Nanobody recognition of a Hemophilus-specific protein

The target is a Hemophilus-specific protein from Pasteurellaceae.

Target sequence: MSNYVKTELSEQFRIVAVEFDLEDNRIFELGERINAEYEVAYMNGYNWAAFLRAYLSIYRPSLLELLEEDPEAECYYVTYPLSEKSKEKARELKNIIVYLVENEDEILNFIGEHIDNIEWD

Starting nanobody, numbered sequentially rather than by an antibody scheme: QLQLVESGGGLVQPGGSLRLSCEASGFTYGLPRMYWYRQAPGKQRELVAFIDSGGGADYADSVKGRFTISRDNAKNTVYLQMNSLRPEDTAIYYCAKLKSSGFPGEAYWGKGTPVTVSS

Predicted complex (target, then binder):
């Protein structure tokens, strides 16, 4: 059901990744609705990273610790160094993304309240 | 397109030192986590060290205390300082960066720089 976001392990590179697929039609259309409300919010992978960084800094700052962001225009992609704790962090981040996608009003309200504090570029 | 070019390899006597460089080009943003791997003839490619974008580093047990990974973000370059070299360090050394979507466990690899440690 929420197959637009997943966690992945790489033993070779010693990481846990969270990948948020922005080309999923539901996510693309969500991005268009956000952009209709806020012209600065293109909601490509770089904008999703900027939004999530700001959101997490307020509501779940521990999830930003050791988080490496490497987004692309079509994907929000982040990694933690592999550990049992980072597996839990990755799952929690995935669940937060699902929650936000399913509660669009929270995204819109957060952006409206924090528009000057989000590093869109 | 992202390209990684290693340099600094060569022939060195046991106990000697070498400094490898990996210059990255063809990317839009600062370098994320970067890796050094090595591959000796007939063996699998193995992790040597990695360094995250903030400078945190980790090492394979076989090189701890002898090798140091570092980065110069202004030059988009990652280094591997190799001290107290041993014959078993002989390998082709590669730098790598993980691909960021659709391909978990895949990476961009450099061409490698050969290191030979022998008397």
């Amino acid at each position: 059901m929420s197959n637009y976001v997943k966690t992945e392990l790489s033993e070779q590179f010693r990481i846990v990744a969270v990948e948020f697929d922005l080309e999923d039609n539901r996510i693309f259309e969500l991005g268009e609705r956000i952009n209709a409300e806020y012209e600065v919010a293109y909601m490509n992978g770089y904008n999703w990273a900027a939004f999530l960084r700001a959101y997490l800094s307020i509501y779940r700052p521990s999830l930003l610790e050791l988080l490496e962001e490497d987004p692309e225009a079509e994907c929000y992609y982040v990694t933690y160094p592999l550990s049992e704790k980072s597996k839990e962090k990755a799952r929690e981040l995935k669940n937060i993304i699902v929650y936000l996608v399913e509660n669009e009003d929270e995204i819109l309200n957060f952006i409206g309240e924090h528009i000057d504090n989000i590093e869109w570029d | 397109q992202l390209q990684l070019v290693e340099s600094g390899g060569g022939l060195v006597q046991p106990g000697g030192s070498l400094r490898l460089s990996c210059e990255a080009s063809g990317f839009t943003y600062g370098l994320p986590r970067m890796y050094w791997y090595r591959q000796a003839p007939g063996k699998q490619r193995e992790l040597v060290a990695f360094i995250d974008s903030g400078g945190g580093a980790d090492y394979a047990d076989s090189v701890k205390g002898r090798f140091t990974i570092s980065r110069d973000n202004a030059k988009n370059t990652v280094y591997l300082q190799m001290n107290s070299l041993r014959p078993e360090d002989t390998a082709i050394y590669y730098c790598a960066k993980l691909k960021s979507s659709g391909f978990p466990g895949e990476a961009y690899w450099g061409k490698g720089t050969p290191v030979t440690v022998s008397s």

All structures and effects on binding described here are computed estimates, not measurements.

The first variant combines S53T in CDR2 with G102R in CDR3. The binder's Ser53 hydrogen-bonds to target Glu68 through both backbone and side chain, and its Gly102 makes a backbone hydrogen bond to target Glu19. The pair is predicted to be affinity-reducing and is dropped. No reliable binding geometry emerges, so neither edit can be singled out, although added bulk could disturb either set of bonds.

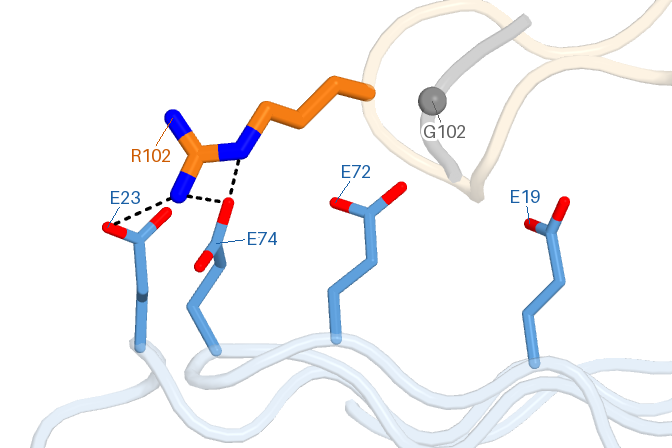
G102R, with the old residue in gray, the new one in orange, and target Glu19, Glu23, Glu72 and Glu74 in blue. Throughout, dashed lines are the polar contacts of just the one model drawn; the text goes by what most predictions agree on, which may be fewer bonds.

P32Y replaces a CDR1 proline that rests against target Asp70, while K99V replaces a CDR3 lysine that grazes target Tyr77. The predicted consequence for complex formation is a loss, so the starting design stands. The variant cannot be placed with confidence. Losing proline's constraint on the loop, or a positive charge near an acidic surface, might contribute.

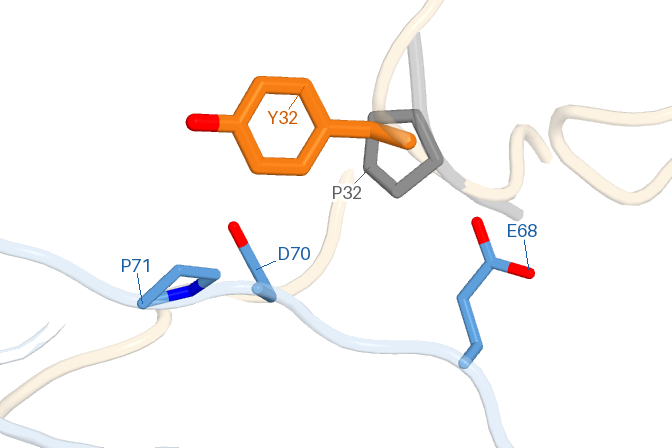
P32Y beside target Glu68, Asp70 and Pro71.

S100P changes a CDR3 serine that lies against target Asp70 and Tyr77 and hydrogen-bonds to Glu72. The result is predicted to bind more tightly than the starting design and becomes the best design so far. Pro100 sits against target Glu72 and Tyr77. The serine's hydrogen bond is gone, as is the one from binder Gly102 to target Glu19. A ring that stiffens the loop and suits an aromatic neighbor plausibly outweighs both losses.

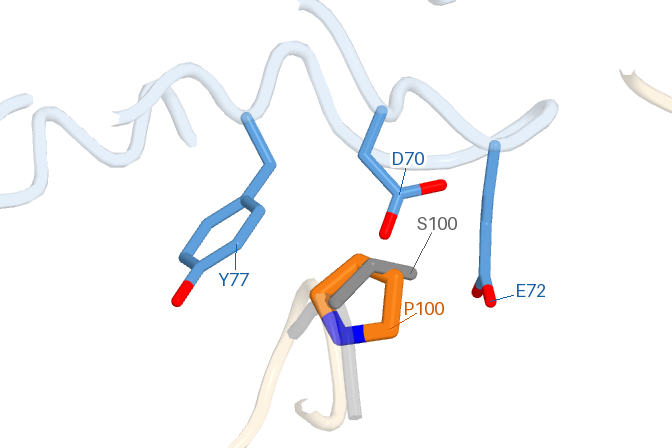
S100P with target Asp70, Glu72 and Tyr77.

R33N and K97R alter two basic residues of the binder. Arg33 contacts target Ile15 and Glu68 and hydrogen-bonds to Thr79, while Lys97 forms a salt bridge with target Asp70. In the prediction, the edits seem to diminish affinity greatly, and neither is kept. The new contacts are uncertain. Asparagine lacks arginine's reach and charge, and arginine presents its charge differently from lysine, so either could be responsible.

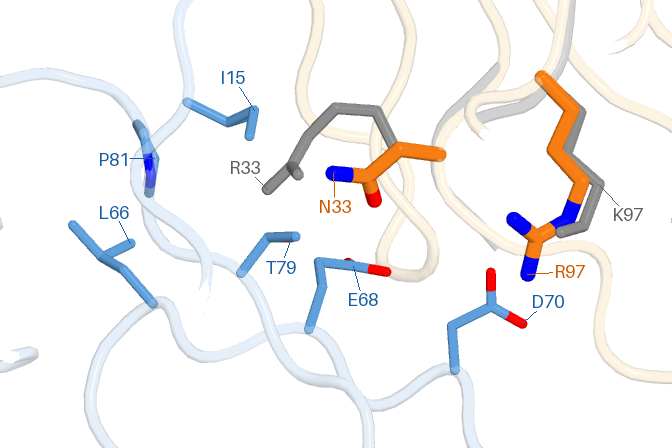
R33N and K97R laid onto the earlier design's pose, near target Ile15, Glu68, Asp70 and Thr79.

G105D adds a side chain where CDR3 only brushes target Ser10, Gln12 and Phe13. Predicted recognition of the target is about equal to that of the best design so far, and glycine stays. Asp105 gains a hydrogen bond to target Ser10, which may do no more than repay the cost of drawing a carboxylate out of water.

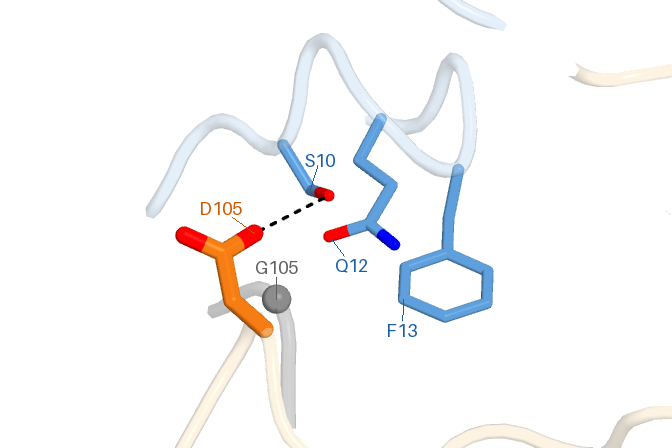
G105D with target Ser10, Gln12 and Phe13.

D52T replaces a CDR2 aspartate pressed against the like-charged target Glu68, and P104G removes a CDR3 proline that contacts target Glu8. When the pair is modeled, the complex is stabilized, and both edits are carried forward. Thr52 still touches Glu68, whereas Gly104 hardly reaches Glu8. Binder Arg33 trades its hydrogen bond to target Thr79 for a salt bridge with Glu68, and binder Leu98 shifts from target Ile15 to Tyr77. Relief of charge repulsion is a likely reason, though the glycine's flexibility may also count.

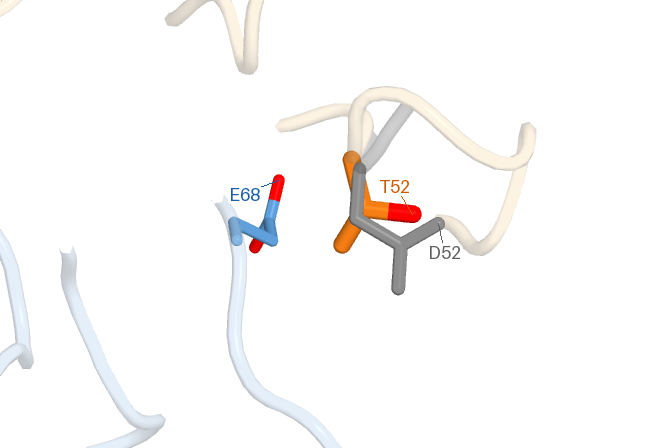
D52T beside target Glu68.

Y29K replaces a CDR1 tyrosine that leans on target Tyr46. The edit is predicted to be roughly affinity-neutral, leaving the best design so far unchanged. Lys29 keeps the Tyr46 contact and adds a salt bridge to target Asp121. The ion pair may simply offset the loss of aromatic packing.

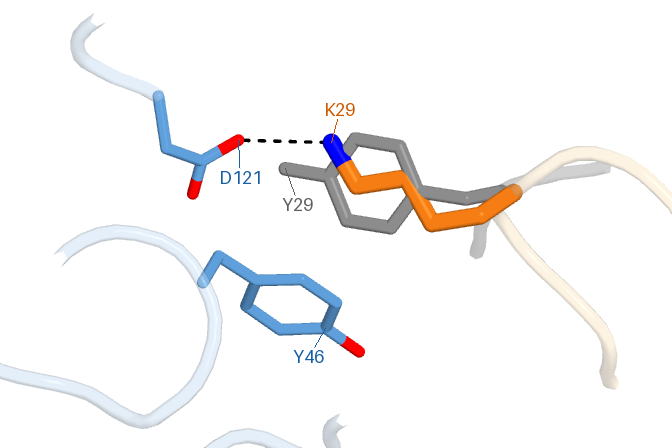
Y29K with target Tyr46 and Asp121.

Y29I, L98V and K99Y come together. Binder Tyr29 contacts target Tyr46, Leu98 in CDR3 lies against target Phe13 and Tyr77, and Lys99 just reaches target Glu19. The computed effect on complex formation is a large loss, and the set is discarded. No dependable complex is available to explain it, though the shorter valine might leave a gap beside the target's aromatic rings.

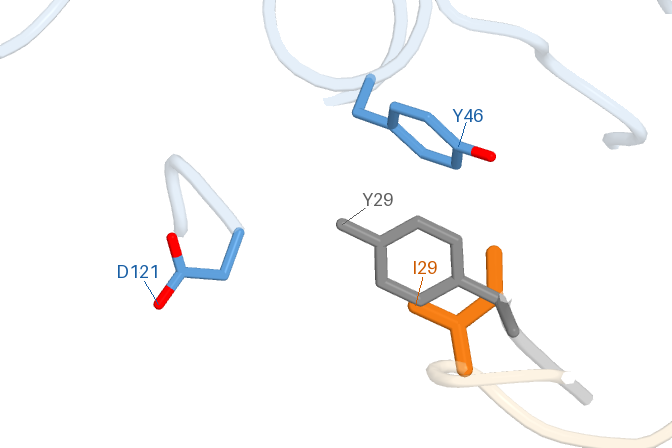
Y29I with target Tyr46 and Asp121.

Y35W, A96L and L98W enlarge three binder residues around target Phe13. Tyr35 touches it and hydrogen-bonds to its backbone, Ala96 skims it, and Leu98 contacts both it and target Tyr77. This variant is expected to bind far more loosely than the best design so far and is not retained. Its placement is unresolved, but three larger side chains could well overcrowd the site.

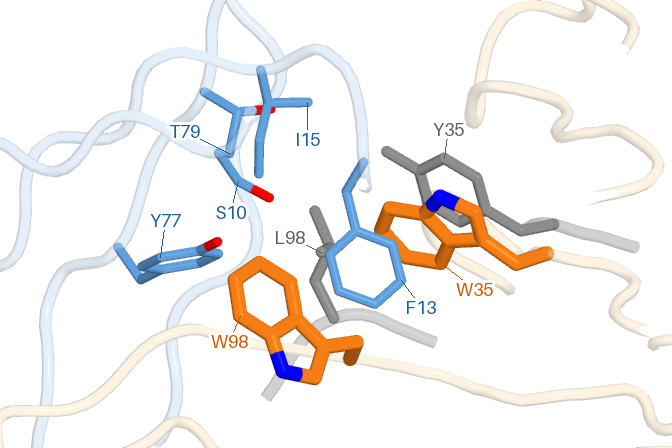
L98W and Y35W among target Phe13, Ile15, Tyr77 and Thr79.

The next variant carries R33Y, P100M and E106M. Binder Arg33 contacts target Ile15 and pairs with Glu68, Pro100 rests on target Glu72, Cys75 and Tyr77, and Glu106 lightly touches target Phe13. The edits seem to diminish predicted affinity sharply and are dropped. The model settles on no clear arrangement. Losing the arginine's charge or the proline's rigidity is a plausible cause.

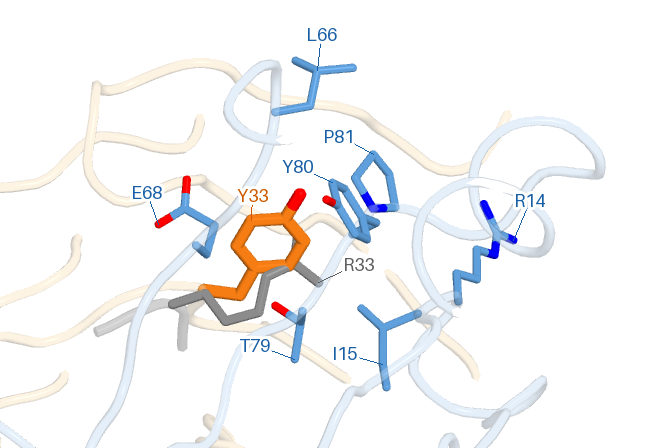
R33Y near target Ile15, Glu68 and Thr79.

P32N, L98Y and P100H change the binder's contacts with target Asp70, with Phe13 and Tyr77, and with Glu72, Cys75 and Tyr77, respectively. Predicted recognition is far poorer than in the best design so far, which stands. Asn32 hydrogen-bonds to Asp70, Tyr98 spreads over target Ser10, Phe13, Ile15 and Tyr77, and His100 meets Glu72 and Tyr77. In the binder's framework, however, Tyr37 loses its packing against target Gln12, and Trp109 loses Phe13. The new loop contacts may come at the expense of the framework's fit.

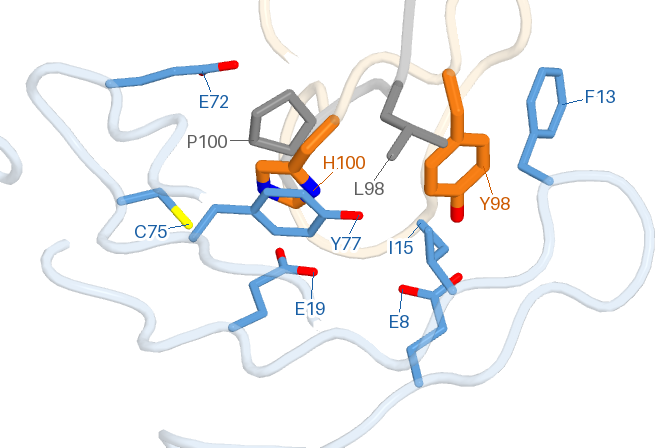
L98Y and P100H with target Phe13, Ile15, Glu72 and Tyr77.

S53Y replaces the CDR2 serine whose backbone and hydroxyl both bond to target Glu68. When it is modeled, the complex is destabilized, so serine stays. Tyr53 makes only glancing contact with Glu68, and although binder Leu98 regains target Ile15, this does not compensate. Tyrosine's hydroxyl probably lies too far from the backbone to hold the carboxylate as serine's does.

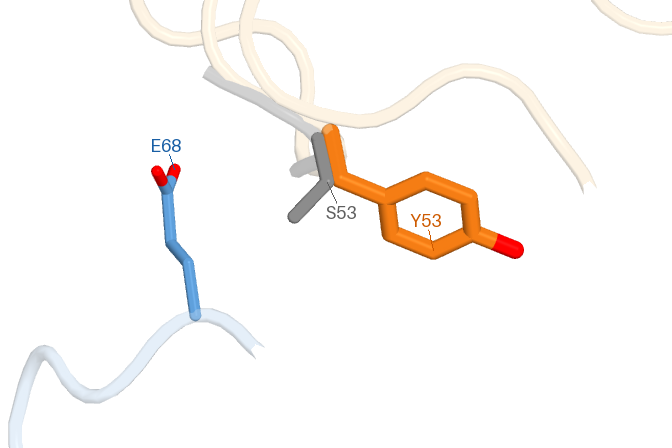
S53Y beside target Glu68.

S53M and K97I put hydrophobic side chains where the binder hydrogen-bonds to target Glu68 and forms a salt bridge with Asp70. The prediction classes the pair as strongly affinity-reducing, and it is set aside. No trustworthy structure results, but neither new side chain can supply the polar interaction it replaces, which may leave both carboxylates poorly partnered.

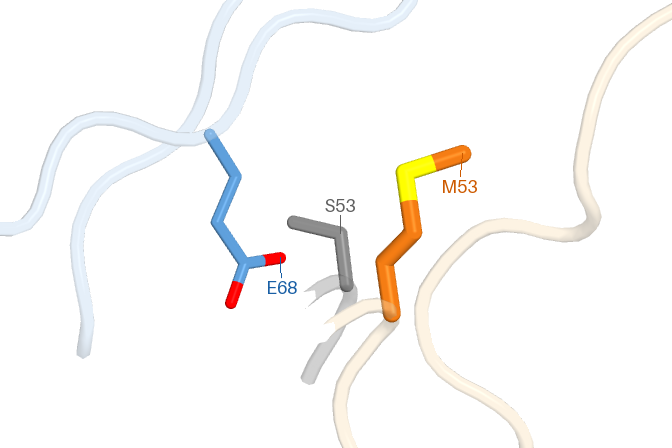
S53M beside target Glu68.

L98F, S101H and G105M all fall in CDR3. Leu98 contacts target Phe13 and Tyr77, Ser101 makes a backbone hydrogen bond to target Glu19, and Gly105 brushes target Glu8, Ser10, Gln12 and Phe13. The expected consequence for complex formation is a large loss, and none is kept. The binding mode is uncertain; the loop may lack room for so much bulk against the target's strands.

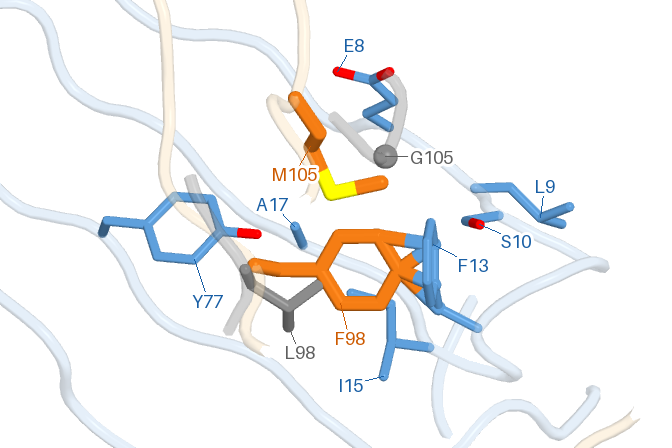
L98F and G105M near target Glu8, Ser10, Phe13, Ile15 and Tyr77.

Y29K returns, now with S101G and F103H. Binder Tyr29 lies on target Tyr46, Ser101 bonds through its backbone to target Glu19, and Phe103 scarcely meets target Lys6. The result is a tighter predicted binder than the best design so far, and all three edits are carried forward. Lys29 again contacts Tyr46 and pairs with target Asp121. Gly101 gives up the Glu19 bond, but His103 makes backbone and side-chain hydrogen bonds to Glu19 and rests against target Glu8. Binder Leu98 also regains target Ile15. Since Y29K alone made little difference, the gain probably depends on the CDR3 edits, whose shares cannot be separated.

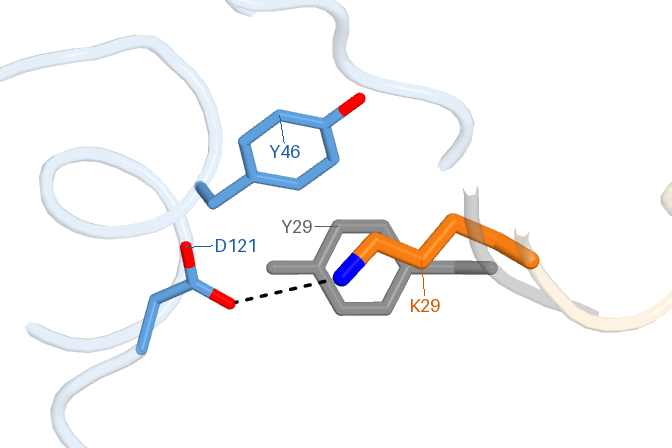
Y29K shown against target Tyr46 and Asp121.

K99M removes the charge from a CDR3 lysine in marginal contact with target Tyr77. The edit seems to diminish computed affinity, and lysine is retained. Met99 only grazes target Glu19 and Tyr77. Binder Gly104 gains a backbone hydrogen bond to target Glu8, while His103 loses its backbone bond to Glu19. The cost may be indirect, through a shifted loop or weaker attraction to the acidic surface.

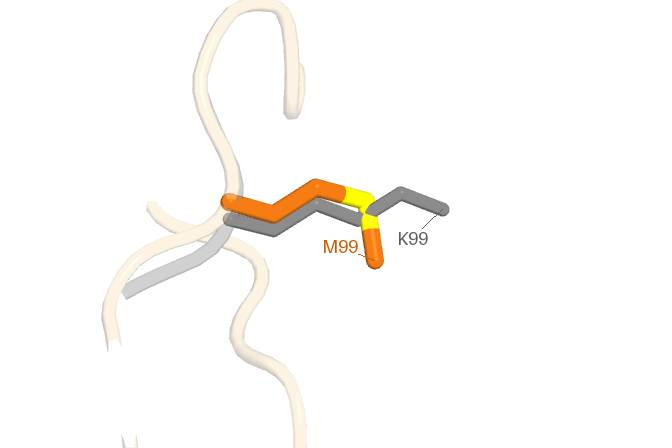
K99M, with no target residue close enough to be drawn.

S53R offers target Glu68 a positive charge in place of the serine's hydrogen bonds. Predicted recognition is far poorer than in the best design so far, and the edit is dropped. Arg53 forms no salt bridge and merely skims target Glu68, Glu69 and Asp70, while binder Lys29 loses its bridge to target Asp121. Short, well-placed donors apparently matter more here than complementary charge.

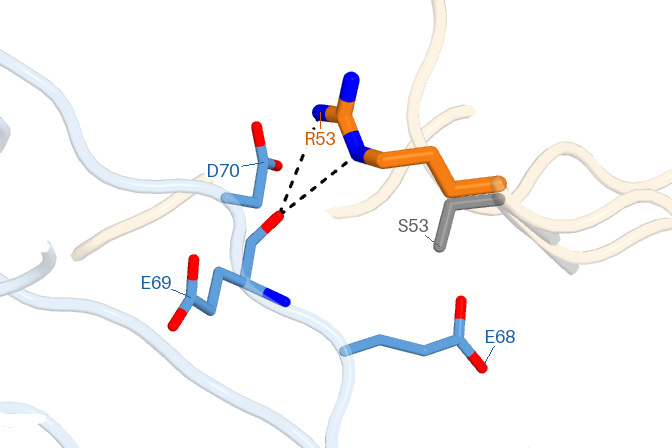
S53R with target Glu68, Glu69 and Asp70.

F27H, Y35L and H103Y alter three rings of the binder. Phe27 in CDR1 just reaches target Asp70, Tyr35 contacts target Phe13 and bonds to its backbone, and His103 engages target Glu8 and Glu19. When the set is modeled, the complex is greatly destabilized, and it is not adopted. The contacts cannot be read reliably, though leucine lacks Tyr35's hydroxyl and tyrosine may not match His103's bonding geometry.

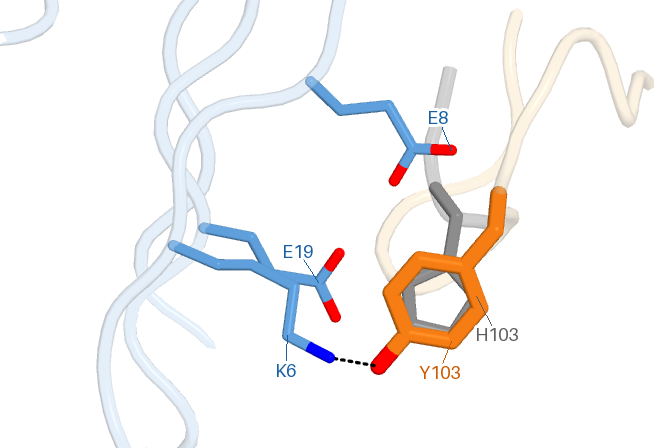
H103Y with target Lys6, Glu8 and Glu19.

Y35T and L98Q change two binder residues that touch target Phe13, with Tyr35 also bonding to its backbone and Leu98 also contacting target Ile15. The pair is predicted to be strongly affinity-reducing and is discarded. No convincing docked arrangement appears. A shorter residue at one position and a more polar one at the other would presumably cover this hydrophobic patch poorly.

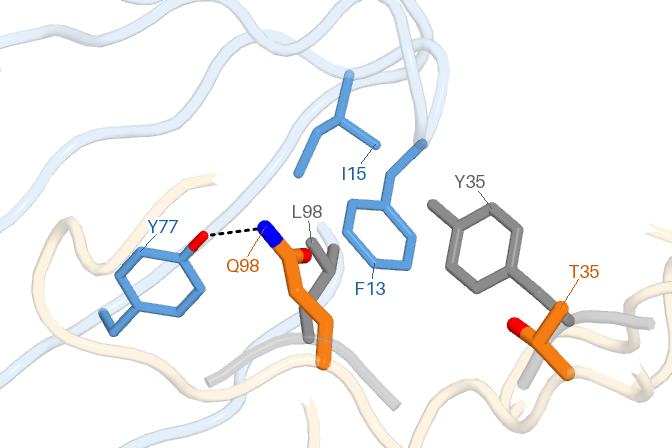
L98Q and Y35T with target Phe13, Ile15 and Tyr77.

The best design overall carries Y29K, D52T, S100P, S101G, F103H and P104G. It is predicted to bind far better than the starting nanobody, with moderate confidence in the modeled interface.

Final sequence: QLQLVESGGGLVQPGGSLRLSCEASGFTKGLPRMYWYRQAPGKQRELVAFITSGGGADYADSVKGRFTISRDNAKNTVYLQMNSLRPEDTAIYYCAKLKPGGHGGEAYWGKGTPVTVSS

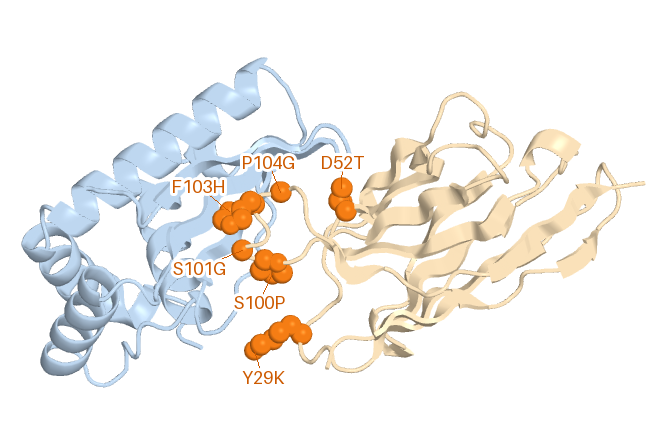
The whole final complex, with the target in pale blue, the binder in pale orange and the side chains that differ from the start as orange spheres.

The predictions favor a binder that fits closely around target Phe13 and supplies polar partners to the nearby carboxylates. Binder Tyr35, Tyr37, Leu98, Ala107 and Trp109 surround Phe13, with both tyrosines bonding to the target's backbone. Every variant that changes Tyr35 or Leu98 fares far worse, though always alongside other edits, so a phenol and a medium aliphatic side chain are the safest choices there.

Around target Glu68 and Asp70, the favored binder has basic Arg33 and Lys97, compact Pro32, a neutral residue at position 52 and a small hydrogen-bond donor, serine, at 53. In CDR3 the predictions favor lysine at 99, proline at 100 against target Tyr77, and histidine at 103 facing target Glu19, with glycines at 101 and 104, although the histidine and glycines are never tested alone. Position 29 accepts tyrosine or lysine. The changes to avoid are bulk at position 53, crowding around target Phe13, an acidic side chain beside target Glu68 and removal of the binder's positive charges at 33, 97 and 99. An added hydrogen bond or salt bridge does not by itself ensure better predicted binding.